Researcher: The binder covers a surface of nonpolar strand and helix residues, bordered by loops bearing arginines, on an integrating conjugative element protein from Gammaproteobacteria.

The target sequence is: MRFRLIVLSALVASLSLSSGAEPVVIFDNGRTMRLPHQPQTLHVQTPVVANFDVQIEPLPVKTPSLSPGKVASRTIDRPYLDRPVFIVGADPLSIRWLRLHLAQLKQLNAIGLVVNVETQAQLRQLQNTAGGLAIHPLAGDAIAAQLALVHYPVLITSTRIEQ

The starting minibinder, 65 residues long, is: QSRFFSEKDIRALDELLRIIRRLLREIERVDYNDDDLALFQFLLNIAYDRGRDMRREARRARRRQ

Backbone model:
């Protein structure tokens, strides 16, 4: 039921992105993009989610359905996914994988999700290791369910899920 | 009961899916490299796939197989 509510909320948020819109929950796991009021217009509550800066989201980010482990390669069909996405945590396997694949990830211009991270120091280590690739802390249970994922690190392209 | 969608609910979901697909097409036409837009596109893809799954499940449940 959570995923159905998240999907409907995200759809409404996408159609209603305007100044003064009420907060919208994109993902239901305590790690959500919201449209809160902006303080510079004290008479009007305007969303802050128009700023997609992940640094406004609190740590820790937890994703109970995902853990470090092996991921078997498989073919998928997602023709709308223009930029590859990689999923990591703050664990040693994720850090080692990110270093090993960094040149590939940069060549693909991939973006990153950190789905389990407790501290700002861990997040900064991952951002430093990513060498300029964007990494966003985000709870990933909805992504895991939809993509049938149980482990990271993983790279997702329009045609493949692979480690 | 929110597990099973009414006929009105399925039509609403169809409309929402059509809107998401239009948004995805418009994002594909944007010719600039933006990390936040790419993340938004990825999340819309996940939501679209989930919405299609929900519609399929709702249609199956109404047929009572």
């Amino acid at each position: 039921m959570r995923f159905r509510l998240i999907v409907l909320s995200a759809l409404v948020a996408s159609l209603s992105l305007s100044s003064g819109a009420e907060p919208v929950v994109i993902f239901d796991n305590g790690r959500t993009m919201r449209l809160p009021h902006q303080p510079q217009t004290l008479h009007v509550q305007t969303p802050v989610v128009a700023n997609f800066d992940v640094q406004i989201e609190p740590l820790p980010v937890k994703t109970p359905s995902l853990s470090p482990g092996k991921v078997a390669s498989r073919t998928i069909d997602r023709p709308y996914l223009d930029r590859p996405v990689f999923i990591v945590g703050a664990d040693p396997l994720s850090i080692r994988w990110l270093r090993l694949h960094l040149a590939q990830l940069k060549q693909l211009n991939a973006i990153g999700l950190v789905v389990n991270v407790e501290t700002q120091a861990q997040l900064r280590q991952l951002q430093n290791t990513a060498g300029g690739l964007a990494i966003h802390p985000l709870a990933g249970d909805a992504i895991a369910a939809q993509l049938a994922l149980v482990h990271y690190p993983v790279l997702i392209t329009s045609t493949r899920i692979e480690q | 009961q929110s597990r099973f969608f009414s006929e009105k609910d399925i039509r609403a979901l169809d409309e929402l899916l059509r809107i998401i697909r239009r948004l995805l097409r418009e994002i594909e036409r944007v010719d600039y490299n933006d990390d936040d837009l790419a993340l938004f596109q990825f999340l819309l893809n996940i939501a679209y796939d989930r919405g299609r799954d929900m519609r399929r499940e709702a249609r199956r449940a109404r047929r009572r197989q």

Modeller: All structures and outcomes here are computed, and none has been checked by experiment.

Researcher: The first round is L39→N, in the binder's second helix. The leucine rests against target I111 and H136. What happens?

Modeller: Predicted affinity falls sharply, and the binder can no longer be placed reliably. A polar amide probably makes a poor substitute for leucine against these strand residues.

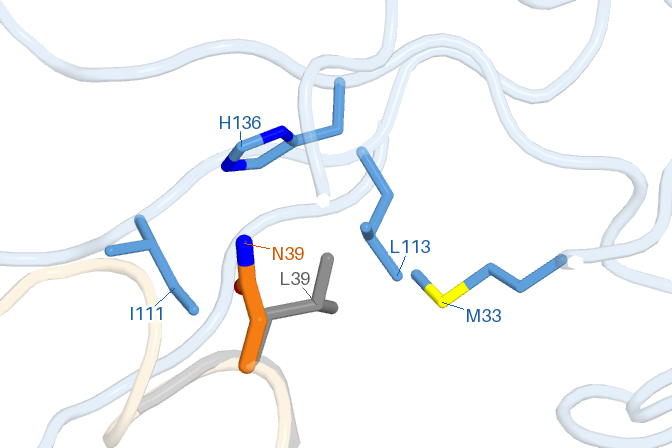
L39→N laid onto the earlier pose near target I111 and H136, with the old side chain gray, the new one orange and target residues blue. The close-ups each come from a single predicted structure, whose polar contacts are dashed; the text goes by what most predictions agree on, which may be fewer bonds.

Researcher: What about L43→W, where the leucine touches target L138?

Modeller: That replacement is expected to hurt. No dependable pose emerges, so I can only infer that the indole is too bulky here.

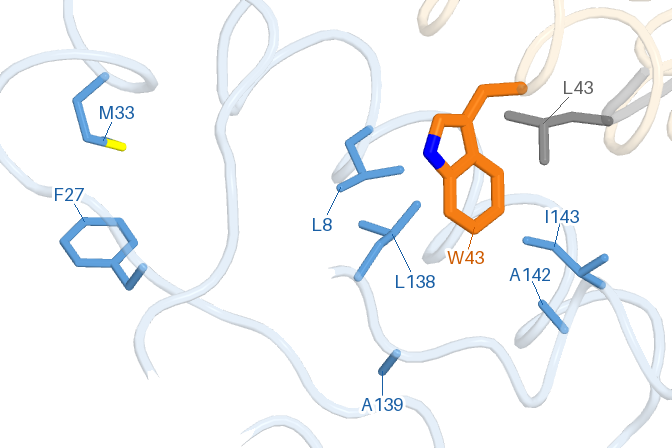
L43→W with target L138, A139, A142 and I143.

Researcher: And E26→R, in the first helix? The glutamate has no steady partner.

Modeller: It comes out ahead in the prediction and becomes the current lead. In a different pose, the arginine lies against target V54 and hydrogen-bonds to its backbone. Arginine can donate to a carbonyl where glutamate cannot, which may explain the gain.

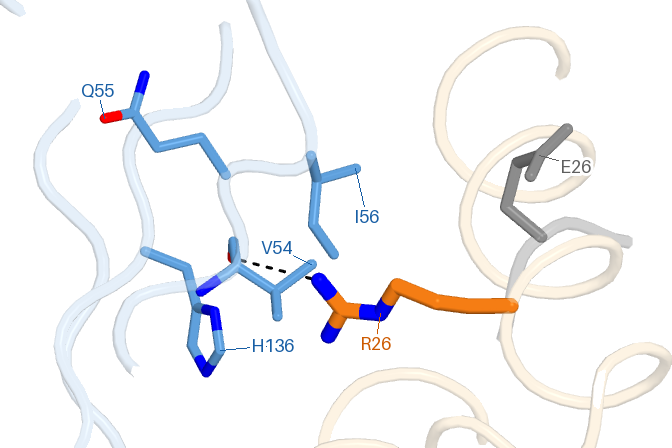
E26→R near target V54, Q55 and I56.

Researcher: Binder F42 sits against target L81, V85 and I143. How does F42→Q fare?

Modeller: It is computed to be strongly unfavorable, leaving the pose uncertain. That hydrophobic cluster seems to need a large nonpolar partner.

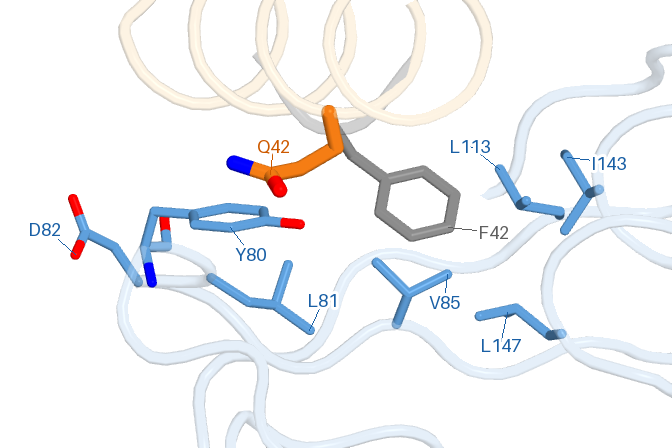
F42→Q laid onto the earlier pose among target L81, V85 and I143.

Researcher: What does N45→R do? The asparagine only grazes target Y80.

Modeller: Predicted affinity rises, so it is kept. The arginine merely brushes target R78 and Y80, but the pose shifts and binder R50 gains packing against target A145. The benefit may be indirect.

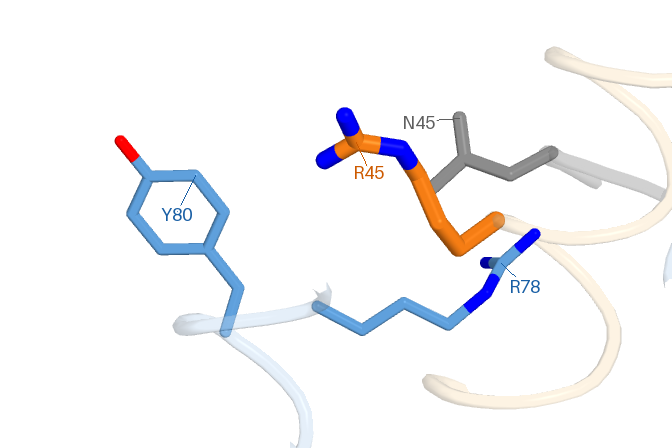
N45→R beside target R78 and Y80.

Researcher: Besides touching target A145, binder R50 hydrogen-bonds to target Q146. What of R50→T?

Modeller: It comes out far behind in the prediction. Threonine still hydrogen-bonds to Q146 but misses A145, while binder I46 trades target L147 for A142. The short, branched side chain probably lacks the reach to cover this target helix.

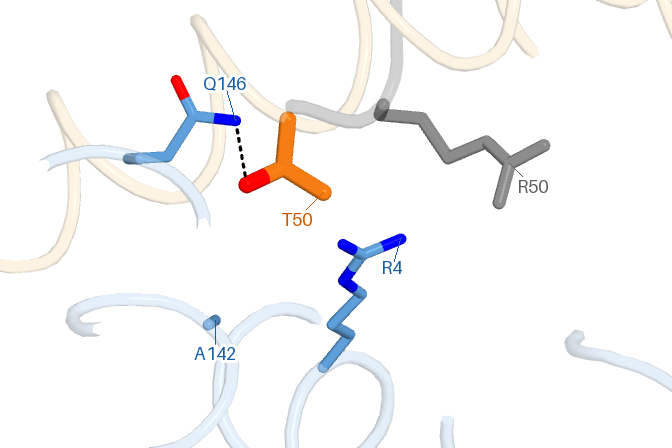
R50→T near target A142 and Q146.

Researcher: And G51→Y, where the glycine makes no lasting target contact?

Modeller: This is computed to be favorable and joins the current lead. Tyrosine has no steady partner in this round either, though binder I19 gains target A139 as the pose shifts. Replacing glycine may stabilize the second helix, but the contacts don't settle the cause.

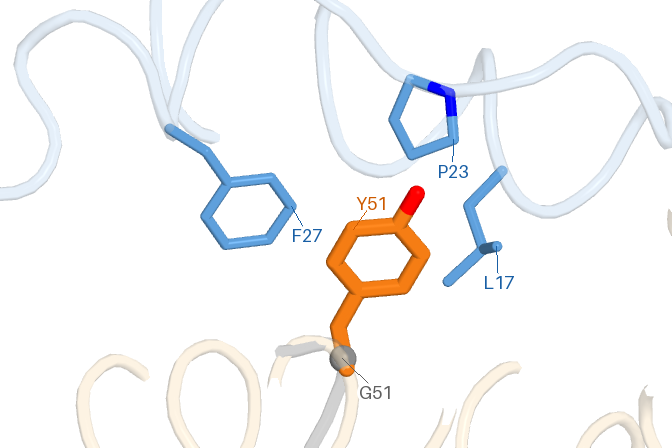
G51→Y with target L17, P23 and F27.

Researcher: Binder I19 now touches target E57, L138 and A139. How does I19→Q compare?

Modeller: Predicted affinity falls. Glutamine stays against L138 and hydrogen-bonds to E57 and the A139 backbone. Those bonds apparently don't repay the lost nonpolar packing in this pose.

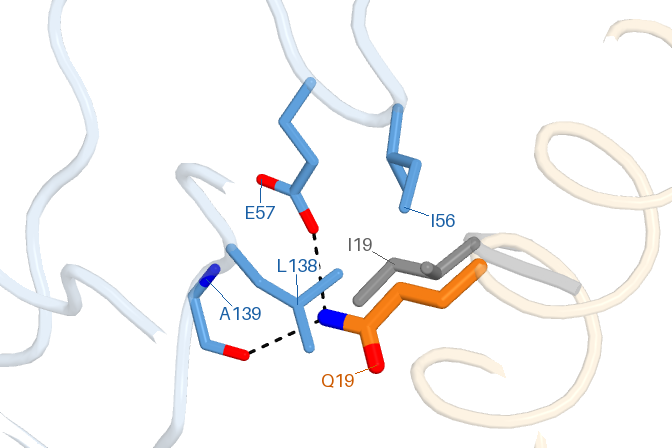
I19→Q beside target E57, L138 and A139.

Researcher: And I19→R, starting from those same isoleucine contacts?

Modeller: It too is expected to hurt. Arginine forms a salt bridge with target E57 and lies against I56 and L138, but loses A139. Binder L23 and L39 also lose packing, so accommodating the charge may cost more than it returns.

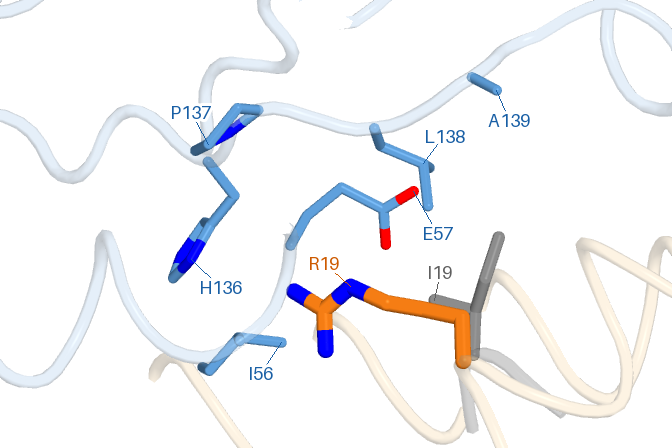
I19→R with target I56, E57, L138 and A139.

Researcher: What about R50→Y, replacing the arginine that meets target A145 and Q146?

Modeller: The prediction is about level, so arginine stays. Tyrosine gives up the hydrogen bonds but covers target A142, A145 and Q146. Taken with threonine, this suggests that reach and packing matter more here than charge.

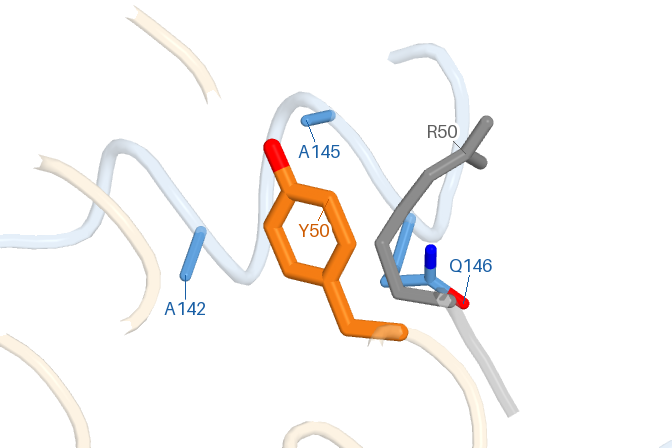
R50→Y beside target A142, A145 and Q146.

Researcher: Binder A38 rests against target R83. What follows from A38→V?

Modeller: Predicted affinity hardly moves, and alanine remains. Valine adds target I111, but binder D35 loses target A134 and binder L39 loses target L138. Gains and losses across the shifted interface may cancel.

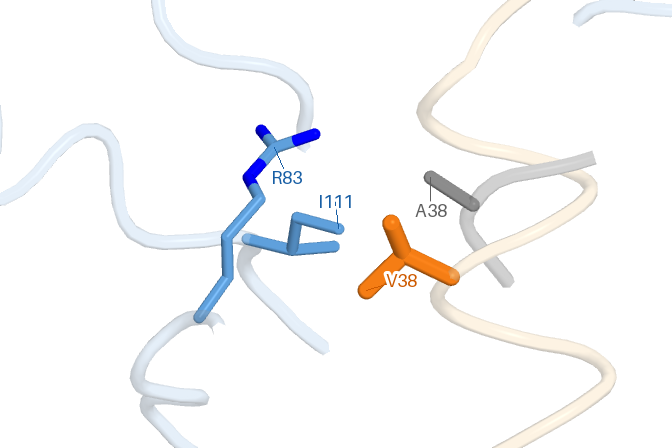
A38→V with target R83 and I111.

Researcher: And D14→E, where the aspartate has no regular target partner?

Modeller: It is computed to be neutral and isn't kept. Glutamate finds no partner either, and carrying the same charge slightly farther out probably changes little.

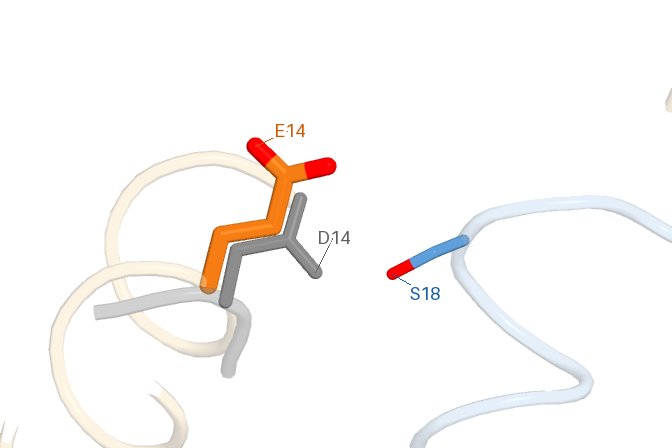
D14→E near target S18.

Researcher: Binder F40 touches target V7. How does F40→W do?

Modeller: It comes out even in the prediction, so phenylalanine stays. Tryptophan meets target M33 instead, plausibly exchanging one hydrophobic contact for a comparable one.

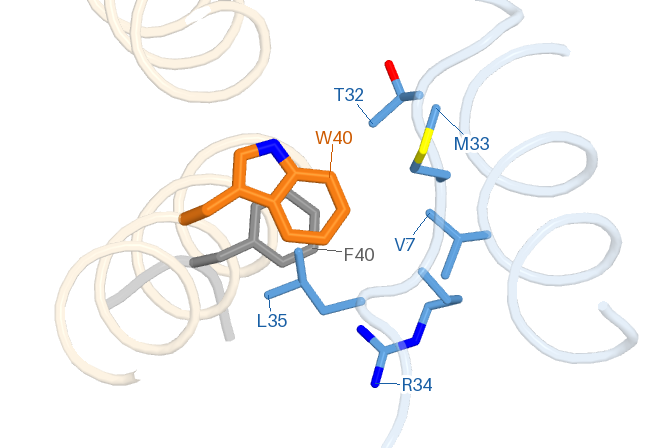
F40→W with target V7, M33 and L35.

Researcher: What about R55→I? The arginine doesn't consistently touch the target.

Modeller: It is expected to make little difference, and the current lead stands. Isoleucine also lacks a steady contact, which probably explains why the charge is dispensable.

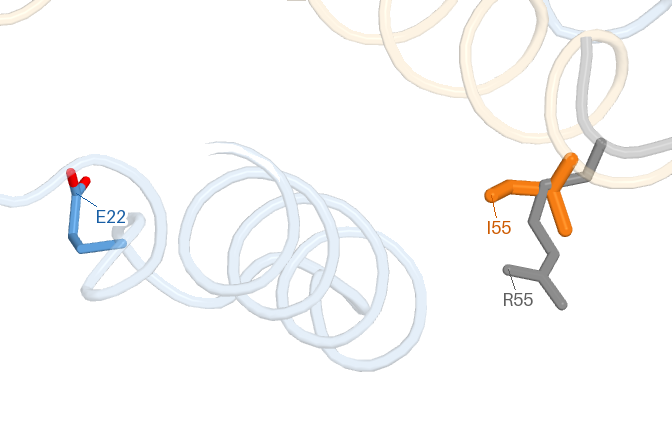
R55→I near target E22.

Researcher: V30→G lies in the binder's loop, where valine has no stable target contact. What happens there?

Modeller: It is expected to help and is carried forward. Glycine only skims target H43, but binder D35 and L39 both gain packing against target I111. Meanwhile, binder I19 loses target A139, and binder R50 loses a hydrogen bond to target Q146. A more flexible loop may let the second helix settle against the strands.

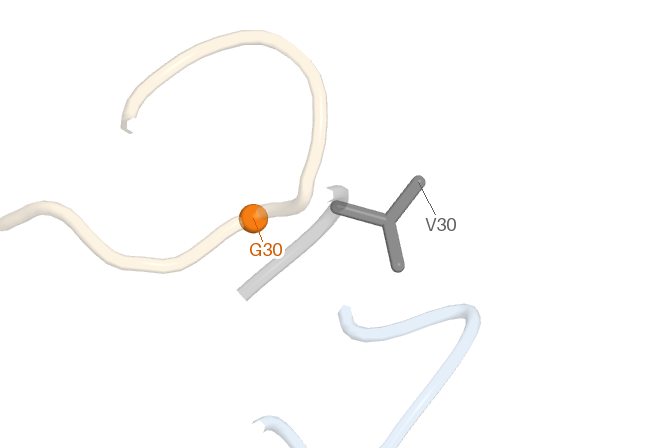
V30→G, with no target residue close enough to be drawn.

Researcher: In this lead, binder I19 touches target E57 and L138. What does I19→Q do here?

Modeller: Predicted affinity is about unchanged, and isoleucine stays. Glutamine retains only L138. With the packing against target A139 already gone, there may be less to lose than in the earlier round.

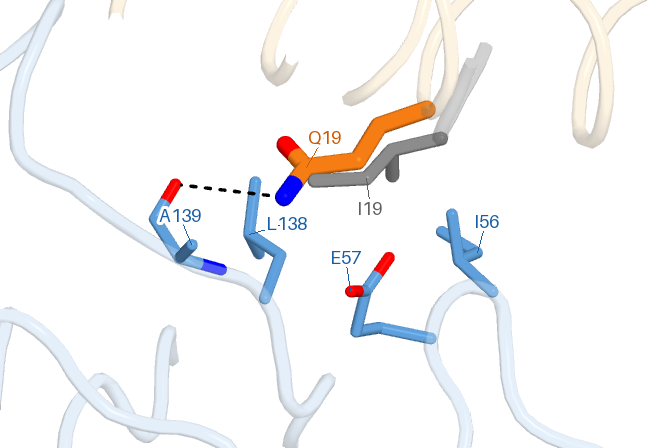
I19→Q near target I56, E57 and L138.

Researcher: Binder D35 forms a salt bridge with target R83 and touches I111 and A134. What about D35→F?

Modeller: That is computed to be highly unfavorable. Phenylalanine contacts target I111, A134 and H136, but the salt bridge disappears, and binder R22 and L23 let go of target I56. The charge pair likely anchors the pose in a way that added nonpolar surface cannot.

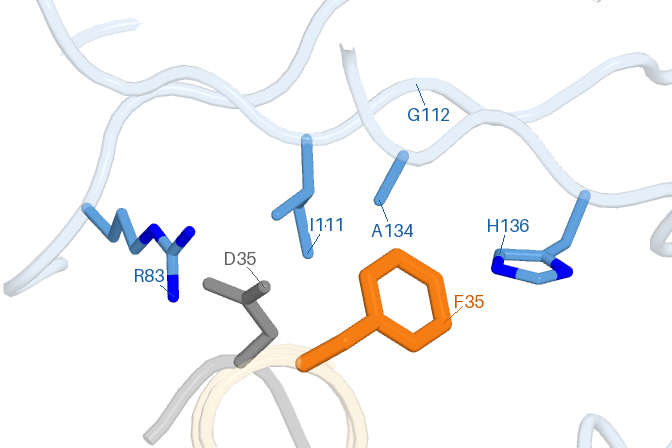
D35→F with target R83, I111, A134 and H136.

Researcher: And Q41→M? The glutamine has no steady partner in the current lead.

Modeller: The two tie in the prediction, so glutamine remains. Methionine doesn't engage the target either, so its greater hydrophobicity presumably goes unused.

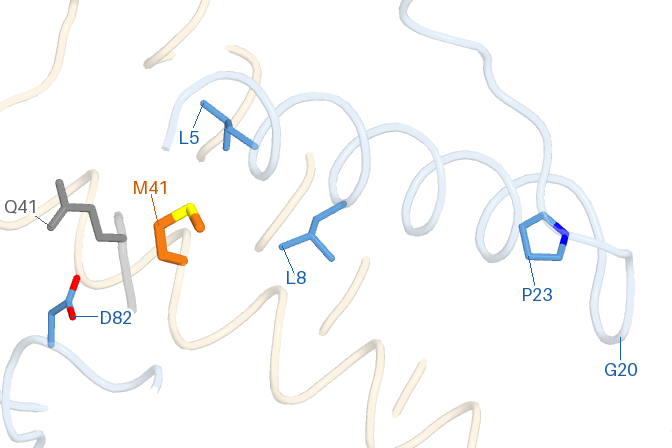
Q41→M near target L5, L8 and D82.

Researcher: How about D34→S, where the aspartate just brushes target R83?

Modeller: Predicted affinity holds roughly steady, and the replacement isn't adopted. Serine brushes R83 too, suggesting that this binder charge matters much less than its neighbor D35.

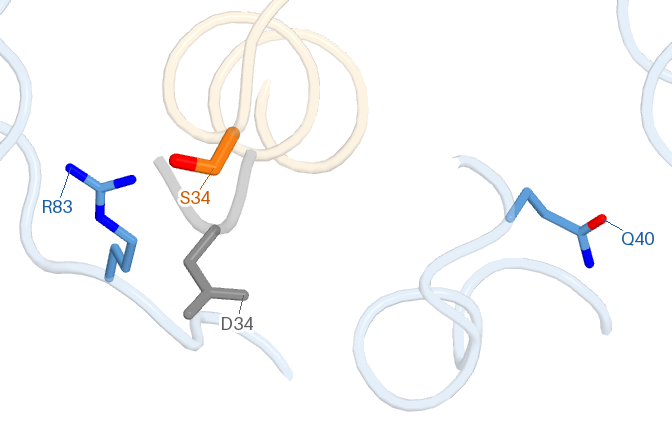
D34→S near target Q40 and R83.

Researcher: Which design ranks highest overall?

Modeller: The one carrying E26→R, V30→G, N45→R and G51→Y, which comes out far ahead of the start and has a confidently predicted interface.

Its sequence is: QSRFFSEKDIRALDELLRIIRRLLRRIERGDYNDDDLALFQFLLRIAYDRYRDMRREARRARRRQ

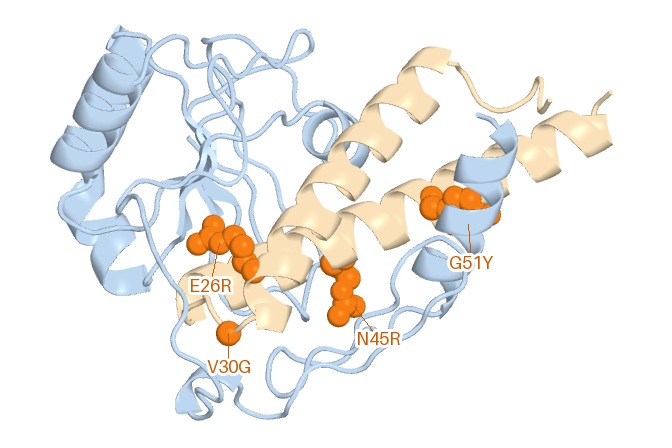
The whole complex, with the target pale blue, the binder pale orange and side chains that differ from the start as orange spheres.

Researcher: What does this target want from a binder?

Modeller: The predictions favor a hydrophobic face on the second helix, with binder L39 against target I111, H136 and L138, and binder F42 against target L81, V85 and I143. Binder I46 extends that face to target L147, though no replacement tests it. At the edges, they favor an acidic residue at binder 35 for target R83, and a long or aromatic side chain at binder 50 for target A145 and Q146. On the first helix, isoleucine at 19 matches or beats the polar alternatives tried.

They also favor arginine at binder 26 and 45, glycine at 30 and tyrosine at 51, perhaps partly through shape and pose. In the top design, binder Y51 reaches target V12 and binder R45 rests on target Y80, while R26 no longer has a steady contact.

The replacements predicted to be worth avoiding are polar amides at binder 39 or 42, tryptophan at 43, threonine at 50, and an aromatic ring in place of the charge at 35.